The target is an EthD domain-containing protein from leotiomyceta, possibly just one domain of it: MATKQRLLRFTILVKRNPAFSEEEFQSYWTNTHVPQVQDWLTRHGVLKYTQYHTPSSVRNQAKSIPGLAQATIAEWDGFVELLMPDMSCFDAAQKDPYYLQVVVPDEMKFADPANSQIIIGWEEVYIQDGKIVELQPGGNLVTA

The starting binder is a 63-residue minibinder: SGMSSAEEAEHIRALRQLARSAKRFLRRQGAGPAEVMRRAYHILKFYMSAEDLDRFMRILAGL

The site centres on a helical stretch of the target, where Pro97, Tyr99, Leu100, Val104, Pro105 and Met108 offer largely nonpolar surface among the charged Lys95, Glu107 and Lys109. It extends to the target's loop residues Asn17, Pro113, Ala114 and Ser116 and its strand residues Ile12 and Ile118.

All structures and binding outcomes here are computed, reflecting predicted interface quality with no experiment behind them. Every swap is in the binder, and each design is built on and compared with the best one so far, called the template.

## Design 1: Gln17Arg + Tyr47Ile

Gln17Arg + Tyr47Ile scores below the starting sequence. The first swap adds a positive charge to binder helix 1, and the second replaces an aromatic ring on helix 2 with a shorter, branched side chain. Neither this design nor the start can be placed reliably on the target, so there are no contacts to explain the drop.

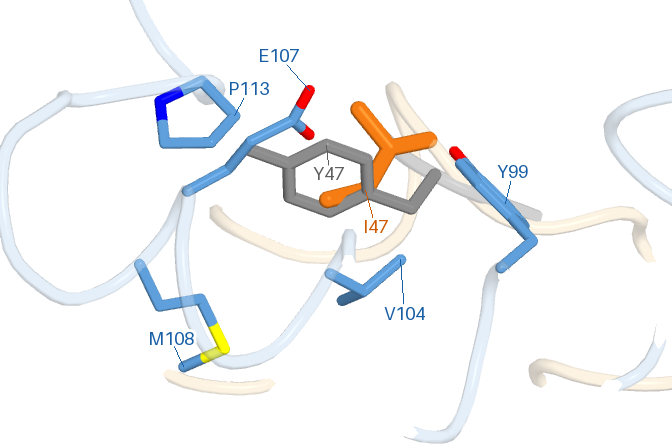
Tyr47Ile, with the old side chain in gray, the new one in orange, and target Tyr99, Val104, Glu107, Met108 and Pro113 in blue. In every panel, a dashed line is a polar contact in that particular model; the text follows the consensus of the predictions, so the two can differ.

## Design 2: His11Phe + Ala22His

With His11Phe + Ala22His, predicted binding is weaker than at the start. Both swaps are on helix 1, making position 11 more hydrophobic and position 22 bulkier and more polar. The binder's placement remains uncertain, and either swap could be responsible.

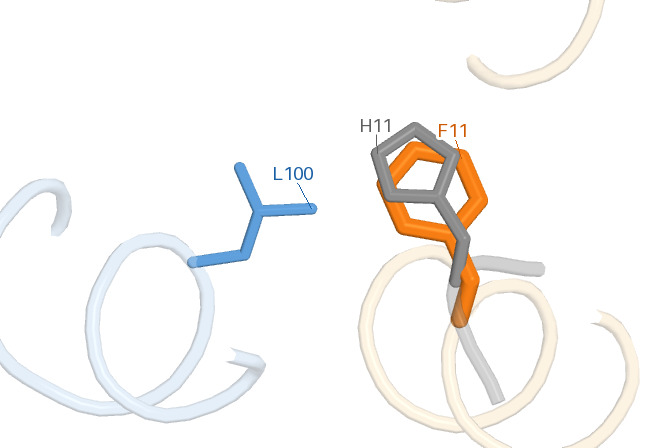
His11Phe shown with target Leu100.

## Design 3: Phe25Arg + Tyr47Ala

Phe25Arg + Tyr47Ala also scores below the start. Each helix gives up an aromatic ring, for a flexible cation at 25 and a methyl group at 47. Having less nonpolar surface to bury is a plausible cost, but without a dependable model of the complex that is only a guess.

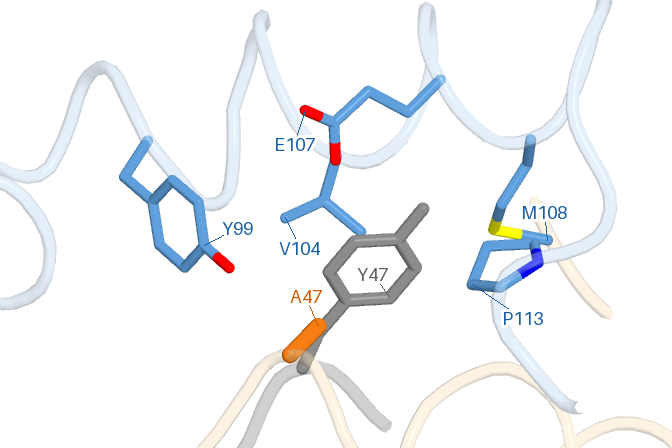
Tyr47Ala shown with target Tyr99, Val104, Glu107, Met108 and Pro113.

## Design 4: Leu18Phe + Tyr47Phe

The pair Leu18Phe + Tyr47Phe gives weaker predicted binding, so the start remains the template. Position 18 on helix 1 gains a ring, while position 47 keeps its ring and loses its hydroxyl. The extra hydrophobic character does not settle the binder into a trustworthy orientation.

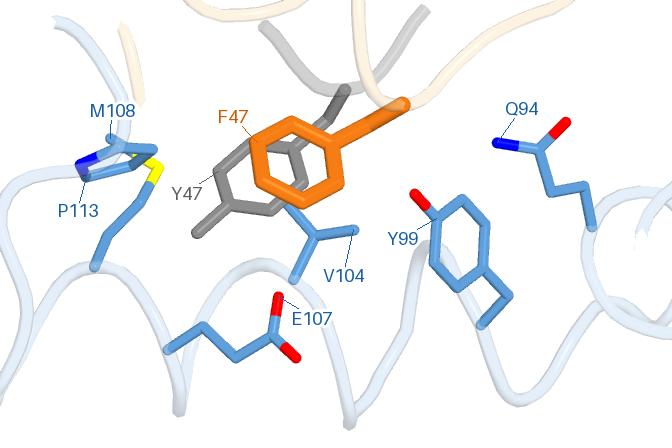
Tyr47Phe among target Gln94, Tyr99, Val104, Glu107, Met108 and Pro113.

## Design 5: His11Trp

His11Trp scores far above the start. The binder now has a well-defined placement, with Trp11 on helix 1 lying against target Lys95, Pro97 and Leu100.

An indole is broader and more hydrophobic than histidine's imidazole, which probably suits a patch made of a proline ring, a leucine and the aliphatic part of a lysine. As the only swap, it earns the credit, and this design becomes the template.

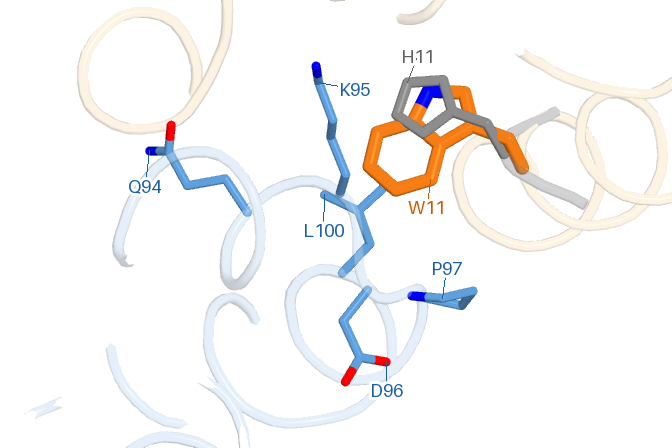
His11Trp beside target Gln94, Lys95, Asp96, Pro97 and Leu100.

## Design 6: Tyr47Phe

Tyr47Phe makes predicted binding much weaker than the template's. Binder Tyr47 sits against target Tyr99, Val104, Glu107 and Pro113, with a backbone hydrogen bond to Tyr99 and a hydrogen bond to Glu107. Phe47 keeps all of this except the bond to Glu107.

The swap isolates the hydroxyl. A likely reading is that a ring held against a carboxylate is much more favorable when it brings a hydrogen-bond donor along. Tyr47 stays.

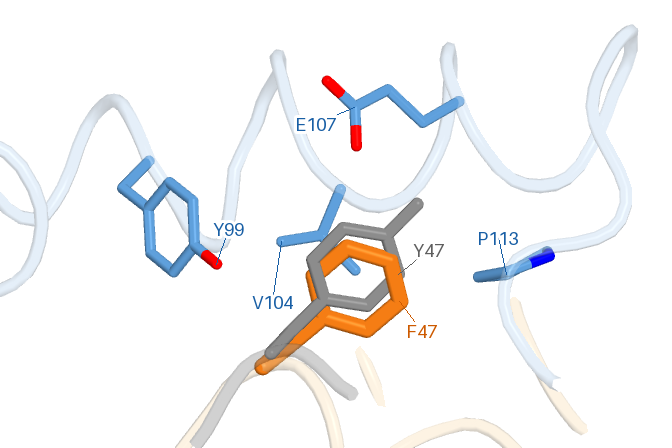
Tyr47Phe with target Tyr99, Val104, Glu107 and Pro113.

## Design 7: Trp11Tyr + Phe25Ile

Predicted binding is stronger with Trp11Tyr + Phe25Ile, and both swaps enter the template. Tyr11 covers less than tryptophan, retaining only target Leu100. Farther along helix 1, Ile25 keeps the phenylalanine's contacts with target Met108 and Lys109 and adds Pro105.

Binder Ser21 now also meets target Pro105, and binder Ala22 and Leu26 reach target Met108, although the backbone bond from Tyr47 to target Tyr99 disappears. The smaller isoleucine may let this part of the helix sit closer, but the swaps are not tested separately.

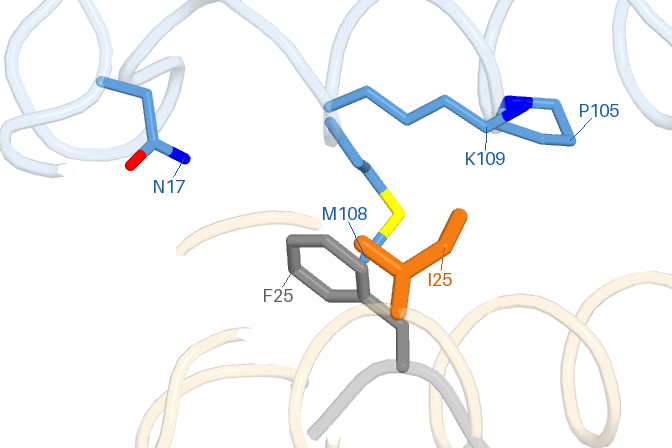
Phe25Ile near target Asn17, Pro105, Met108 and Lys109.

## Design 8: Phe46Ile + Met48Trp

Phe46Ile + Met48Trp scores far below the template. Before the swaps, Phe46 on helix 2 rests on target Ile12, Pro113, Ser116 and Ile118, while the binder's loop residue Met48 only grazes target Leu100. Afterwards, the complex can no longer be modelled with confidence. Isoleucine may fail to span the ring's patch, tryptophan may crowd the loop, or both.

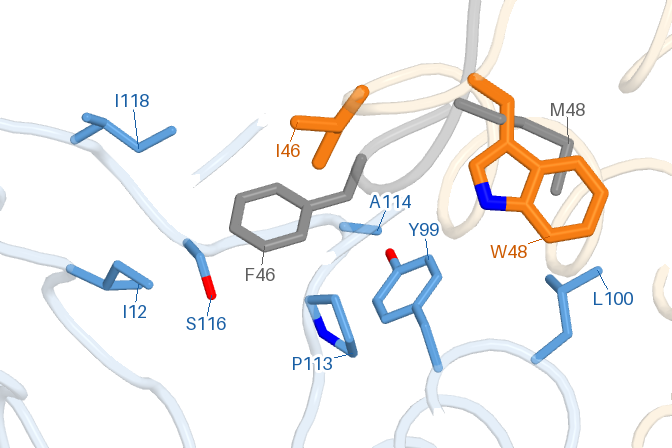
Phe46Ile + Met48Trp with target Ile12, Tyr99, Leu100, Pro113, Ala114, Ser116 and Ile118.

## Design 9: Ile25Met + Ile43Phe

For Ile25Met + Ile43Phe, predicted binding is much weaker. Met25 holds on to target Met108 but lets go of Pro105 and Lys109. On helix 2, Phe43 touches target Met108 and Pro113 just as isoleucine does, so its extra bulk finds no new partner.

Binder Ser21 loses target Pro105, Leu26 loses target Met108, and Gln29 loses its hydrogen bond to that methionine's backbone. Binder Ala14 gains target Pro97 and Tyr47 regains its backbone bond, without making up the difference. The pattern suggests that the far end of helix 1 is nudged away.

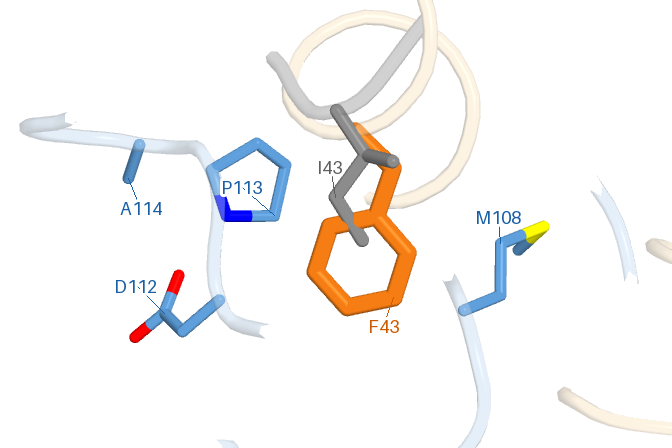
Ile43Phe beside target Met108, Asp112, Pro113 and Ala114.

## Design 10: Ala22Leu

Ala22Leu scores far below the template. Leucine contacts target Met108, as alanine does, but binder Ser21 comes off target Pro105, and Ile25 comes off target Pro105 and Met108. A new contact between Phe46 and target Gln117 and the return of Tyr47's backbone bond do not compensate.

Leucine probably acts as a wedge. Where a helix lies close to its partner, a small side chain can be what lets the neighbors reach the surface.

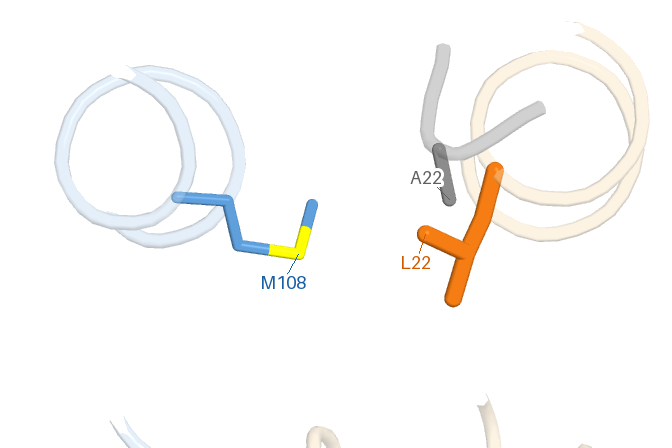
Ala22Leu next to target Met108.

## Design 11: Tyr11Leu + Gln29Asn

Tyr11Leu + Gln29Asn leaves predicted binding much weaker. Leu11 only brushes target Leu100, which the tyrosine leans on. Binder Gln29, on helix 1, hydrogen-bonds to target Asn17 and to the backbone of target Met108 and Lys109. Asn29 makes none of these bonds and merely skims the surface.

Asparagine has the same amide on a chain one methylene shorter, so reach is the likely problem at 29. Both positions lose contact, however, and the cost cannot be divided between them.

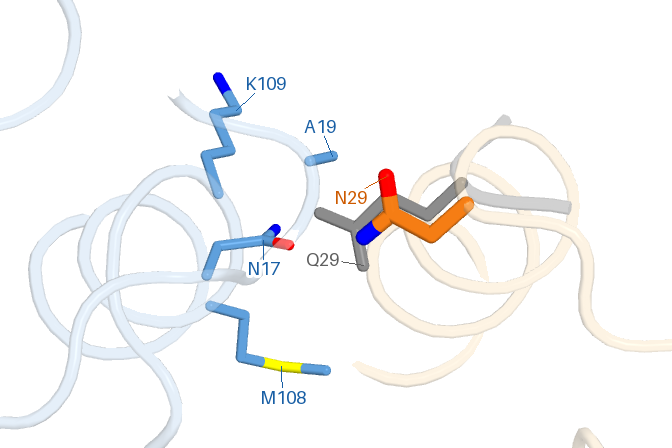
Gln29Asn with target Asn17, Ala19, Met108 and Lys109.

## Design 12: Phe46His + Tyr47Leu

Phe46His + Tyr47Leu scores about level with the template, which is kept. His46 retains target Pro113 and picks up Ala114, but loses Ile12, Ser116 and Ile118. Leu47 touches target Pro113 and makes the backbone bond to Tyr99, giving up the tyrosine's other packing and its bond to Glu107.

Meanwhile, binder Tyr11 gains target Lys95, and Ala14 gains target Pro97 and Gln101. These may offset the losses, though the contacts do not fully explain the tie. The bond to target Glu107 is evidently dispensable in some combinations.

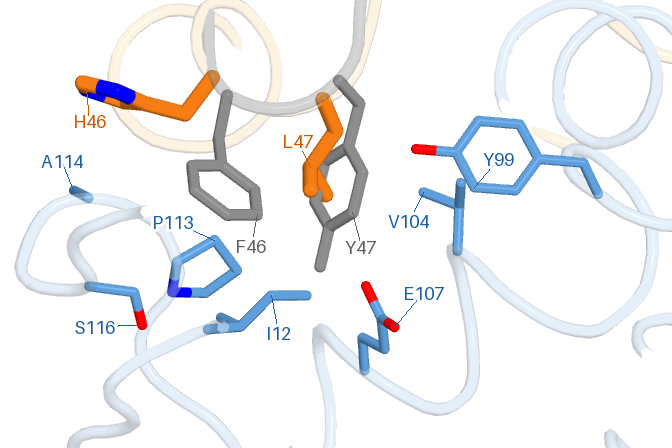
Phe46His + Tyr47Leu among target Ile12, Tyr99, Val104, Glu107, Pro113, Ala114 and Ser116.

## Design 13: Gln29Ser + Phe46Tyr

With Gln29Ser + Phe46Tyr, the design scores far below the template. Ser29 has no lasting contact with the target, so the glutamine's hydrogen bonds vanish. Tyr46 lies on target Pro113 and Ala114, leaving Ile12, Ser116 and Ile118, while binder Ala14 gains target Pro97.

His46 shows the same shift in design 12 with no net penalty. That casts suspicion on the shortened residue 29, although the new hydroxyl at 46 could also contribute.

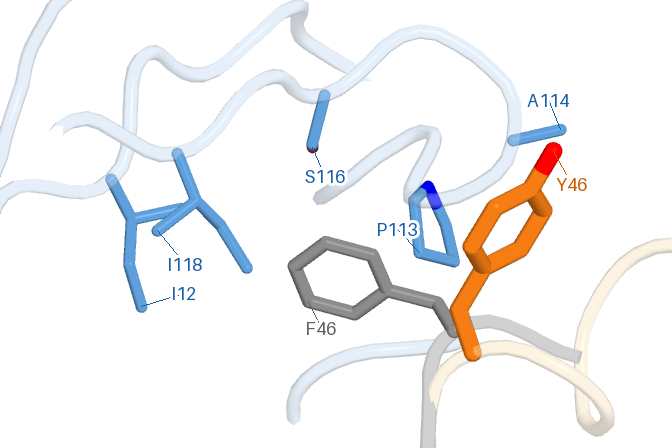
Phe46Tyr near target Ile12, Pro113, Ala114, Ser116 and Ile118.

## Design 14: Tyr11Trp + Met48Leu

Tyr11Trp + Met48Leu gives stronger predicted binding and becomes the template. Where tyrosine reaches only target Leu100, Trp11 again covers target Lys95 and Pro97 as well. Leu48, like the methionine before it, makes only glancing contact with target Leu100. The indole is the likelier source of the gain, in line with design 5, but a contribution from Leu48 cannot be excluded.

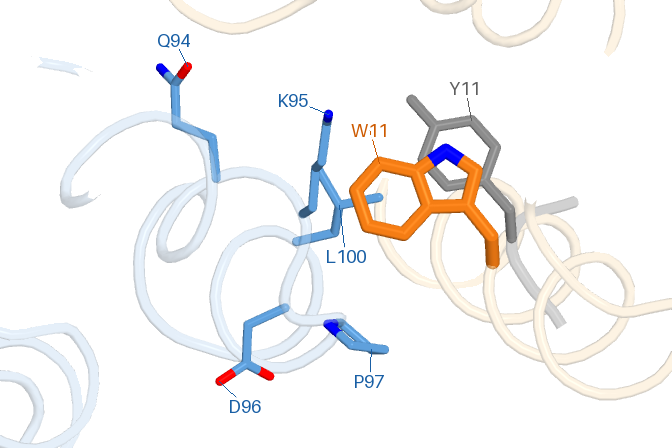
Tyr11Trp beside target Gln94, Lys95, Asp96, Pro97 and Leu100.

## Design 15: Leu26Glu

Leu26Glu scores below the new template. Leu26 on helix 1 nestles against target Met108, whereas glutamate hardly reaches it, and binder Gln29 loses its bond to that residue's backbone. A carboxylate prefers water to a methionine side chain, which probably loosens the packing and disturbs the hydrogen bond one turn away.

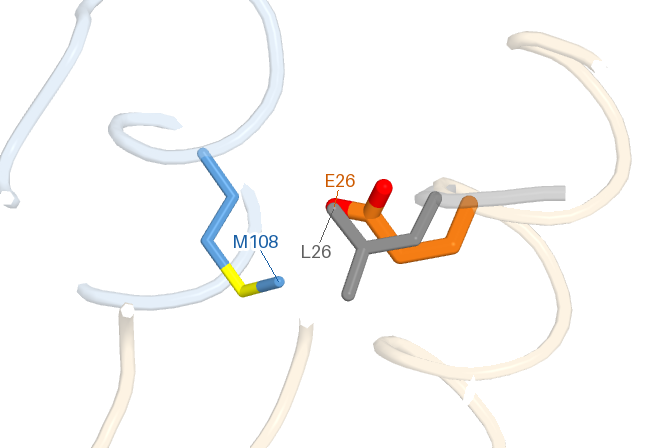
Leu26Glu next to target Met108.

## Design 16: Leu15Ile + Tyr47Arg

Leu15Ile + Tyr47Arg is predicted to bind more weakly. On helix 1, Ile15 keeps only a trace of leucine's contact with target Leu100. Arg47 forms a salt bridge with target Glu107 and a hydrogen bond to Tyr99, but the ring's packing is gone. Binder Leu44 also loses target Met108, and Phe46 loses target Pro113 and Ser116. In this pairing, the favorable charge apparently does not repay the lost packing.

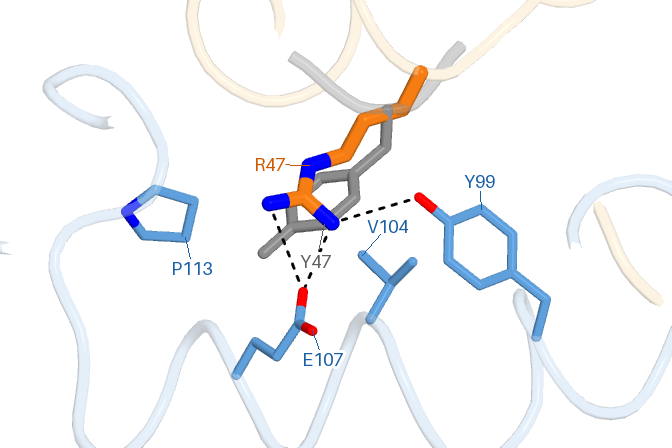
Tyr47Arg with target Tyr99, Val104, Glu107 and Pro113.

## Design 17: Ala22Ile + His42Val

Ala22Ile + His42Val scores far below the template. Val42 on helix 2 makes fuller contact with target Ala114 than histidine does, and Ile22 still touches target Met108. However, binder Ser21 loses target Pro105, and Ile25 loses target Pro105 and Lys109. The resemblance to Ala22Leu points to bulk at 22 as the probable cause, though Val42 is not tested alone.

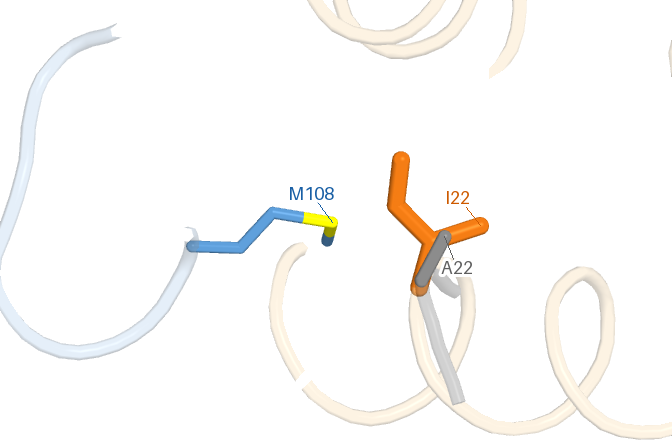
Ala22Ile next to target Met108.

## The best design and what the target wants

Design 14 is the best overall. It differs from the start by His11Trp + Phe25Ile + Met48Leu, scores far above it and has a confidently predicted interface.

Its sequence is: SGMSSAEEAEWIRALRQLARSAKRILRRQGAGPAEVMRRAYHILKFYLSAEDLDRFMRILAGL

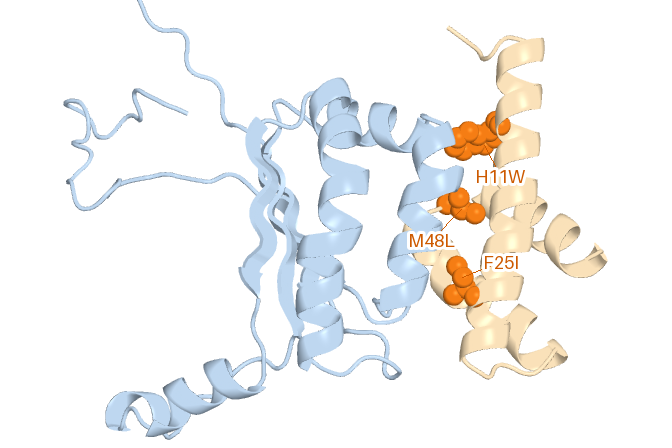
The whole final complex, with the target in pale blue, the binder in pale orange and the side chains that differ from the start as orange spheres.

The predictions favor a mostly nonpolar face along binder helix 1. At one end, a broad aromatic at 11, preferably tryptophan, covers target Lys95, Pro97 and Leu100, with binder Ala14, Leu15 and Leu18 also gathered around that leucine. Toward the other end, a small Ala22, a compact Ile25 and a hydrophobic Leu26 fit around target Met108, and Gln29 is long enough to hydrogen-bond to its backbone.

On helix 2, they favor aliphatic Ile43 and Leu44 against target Met108, and Phe46 across target Pro113, Ser116 and Ile118. Binder Tyr47 combines ring packing with a hydrogen bond to target Glu107, although His46 with Leu47 scores about the same in the one background tried.

The clearest things to avoid, each shown by a lone swap, are bulk at 22, a negative charge at 26 and phenylalanine at 47. Paired swaps also argue, less firmly, against shortening Gln29 or putting large aromatics at 43 and 48.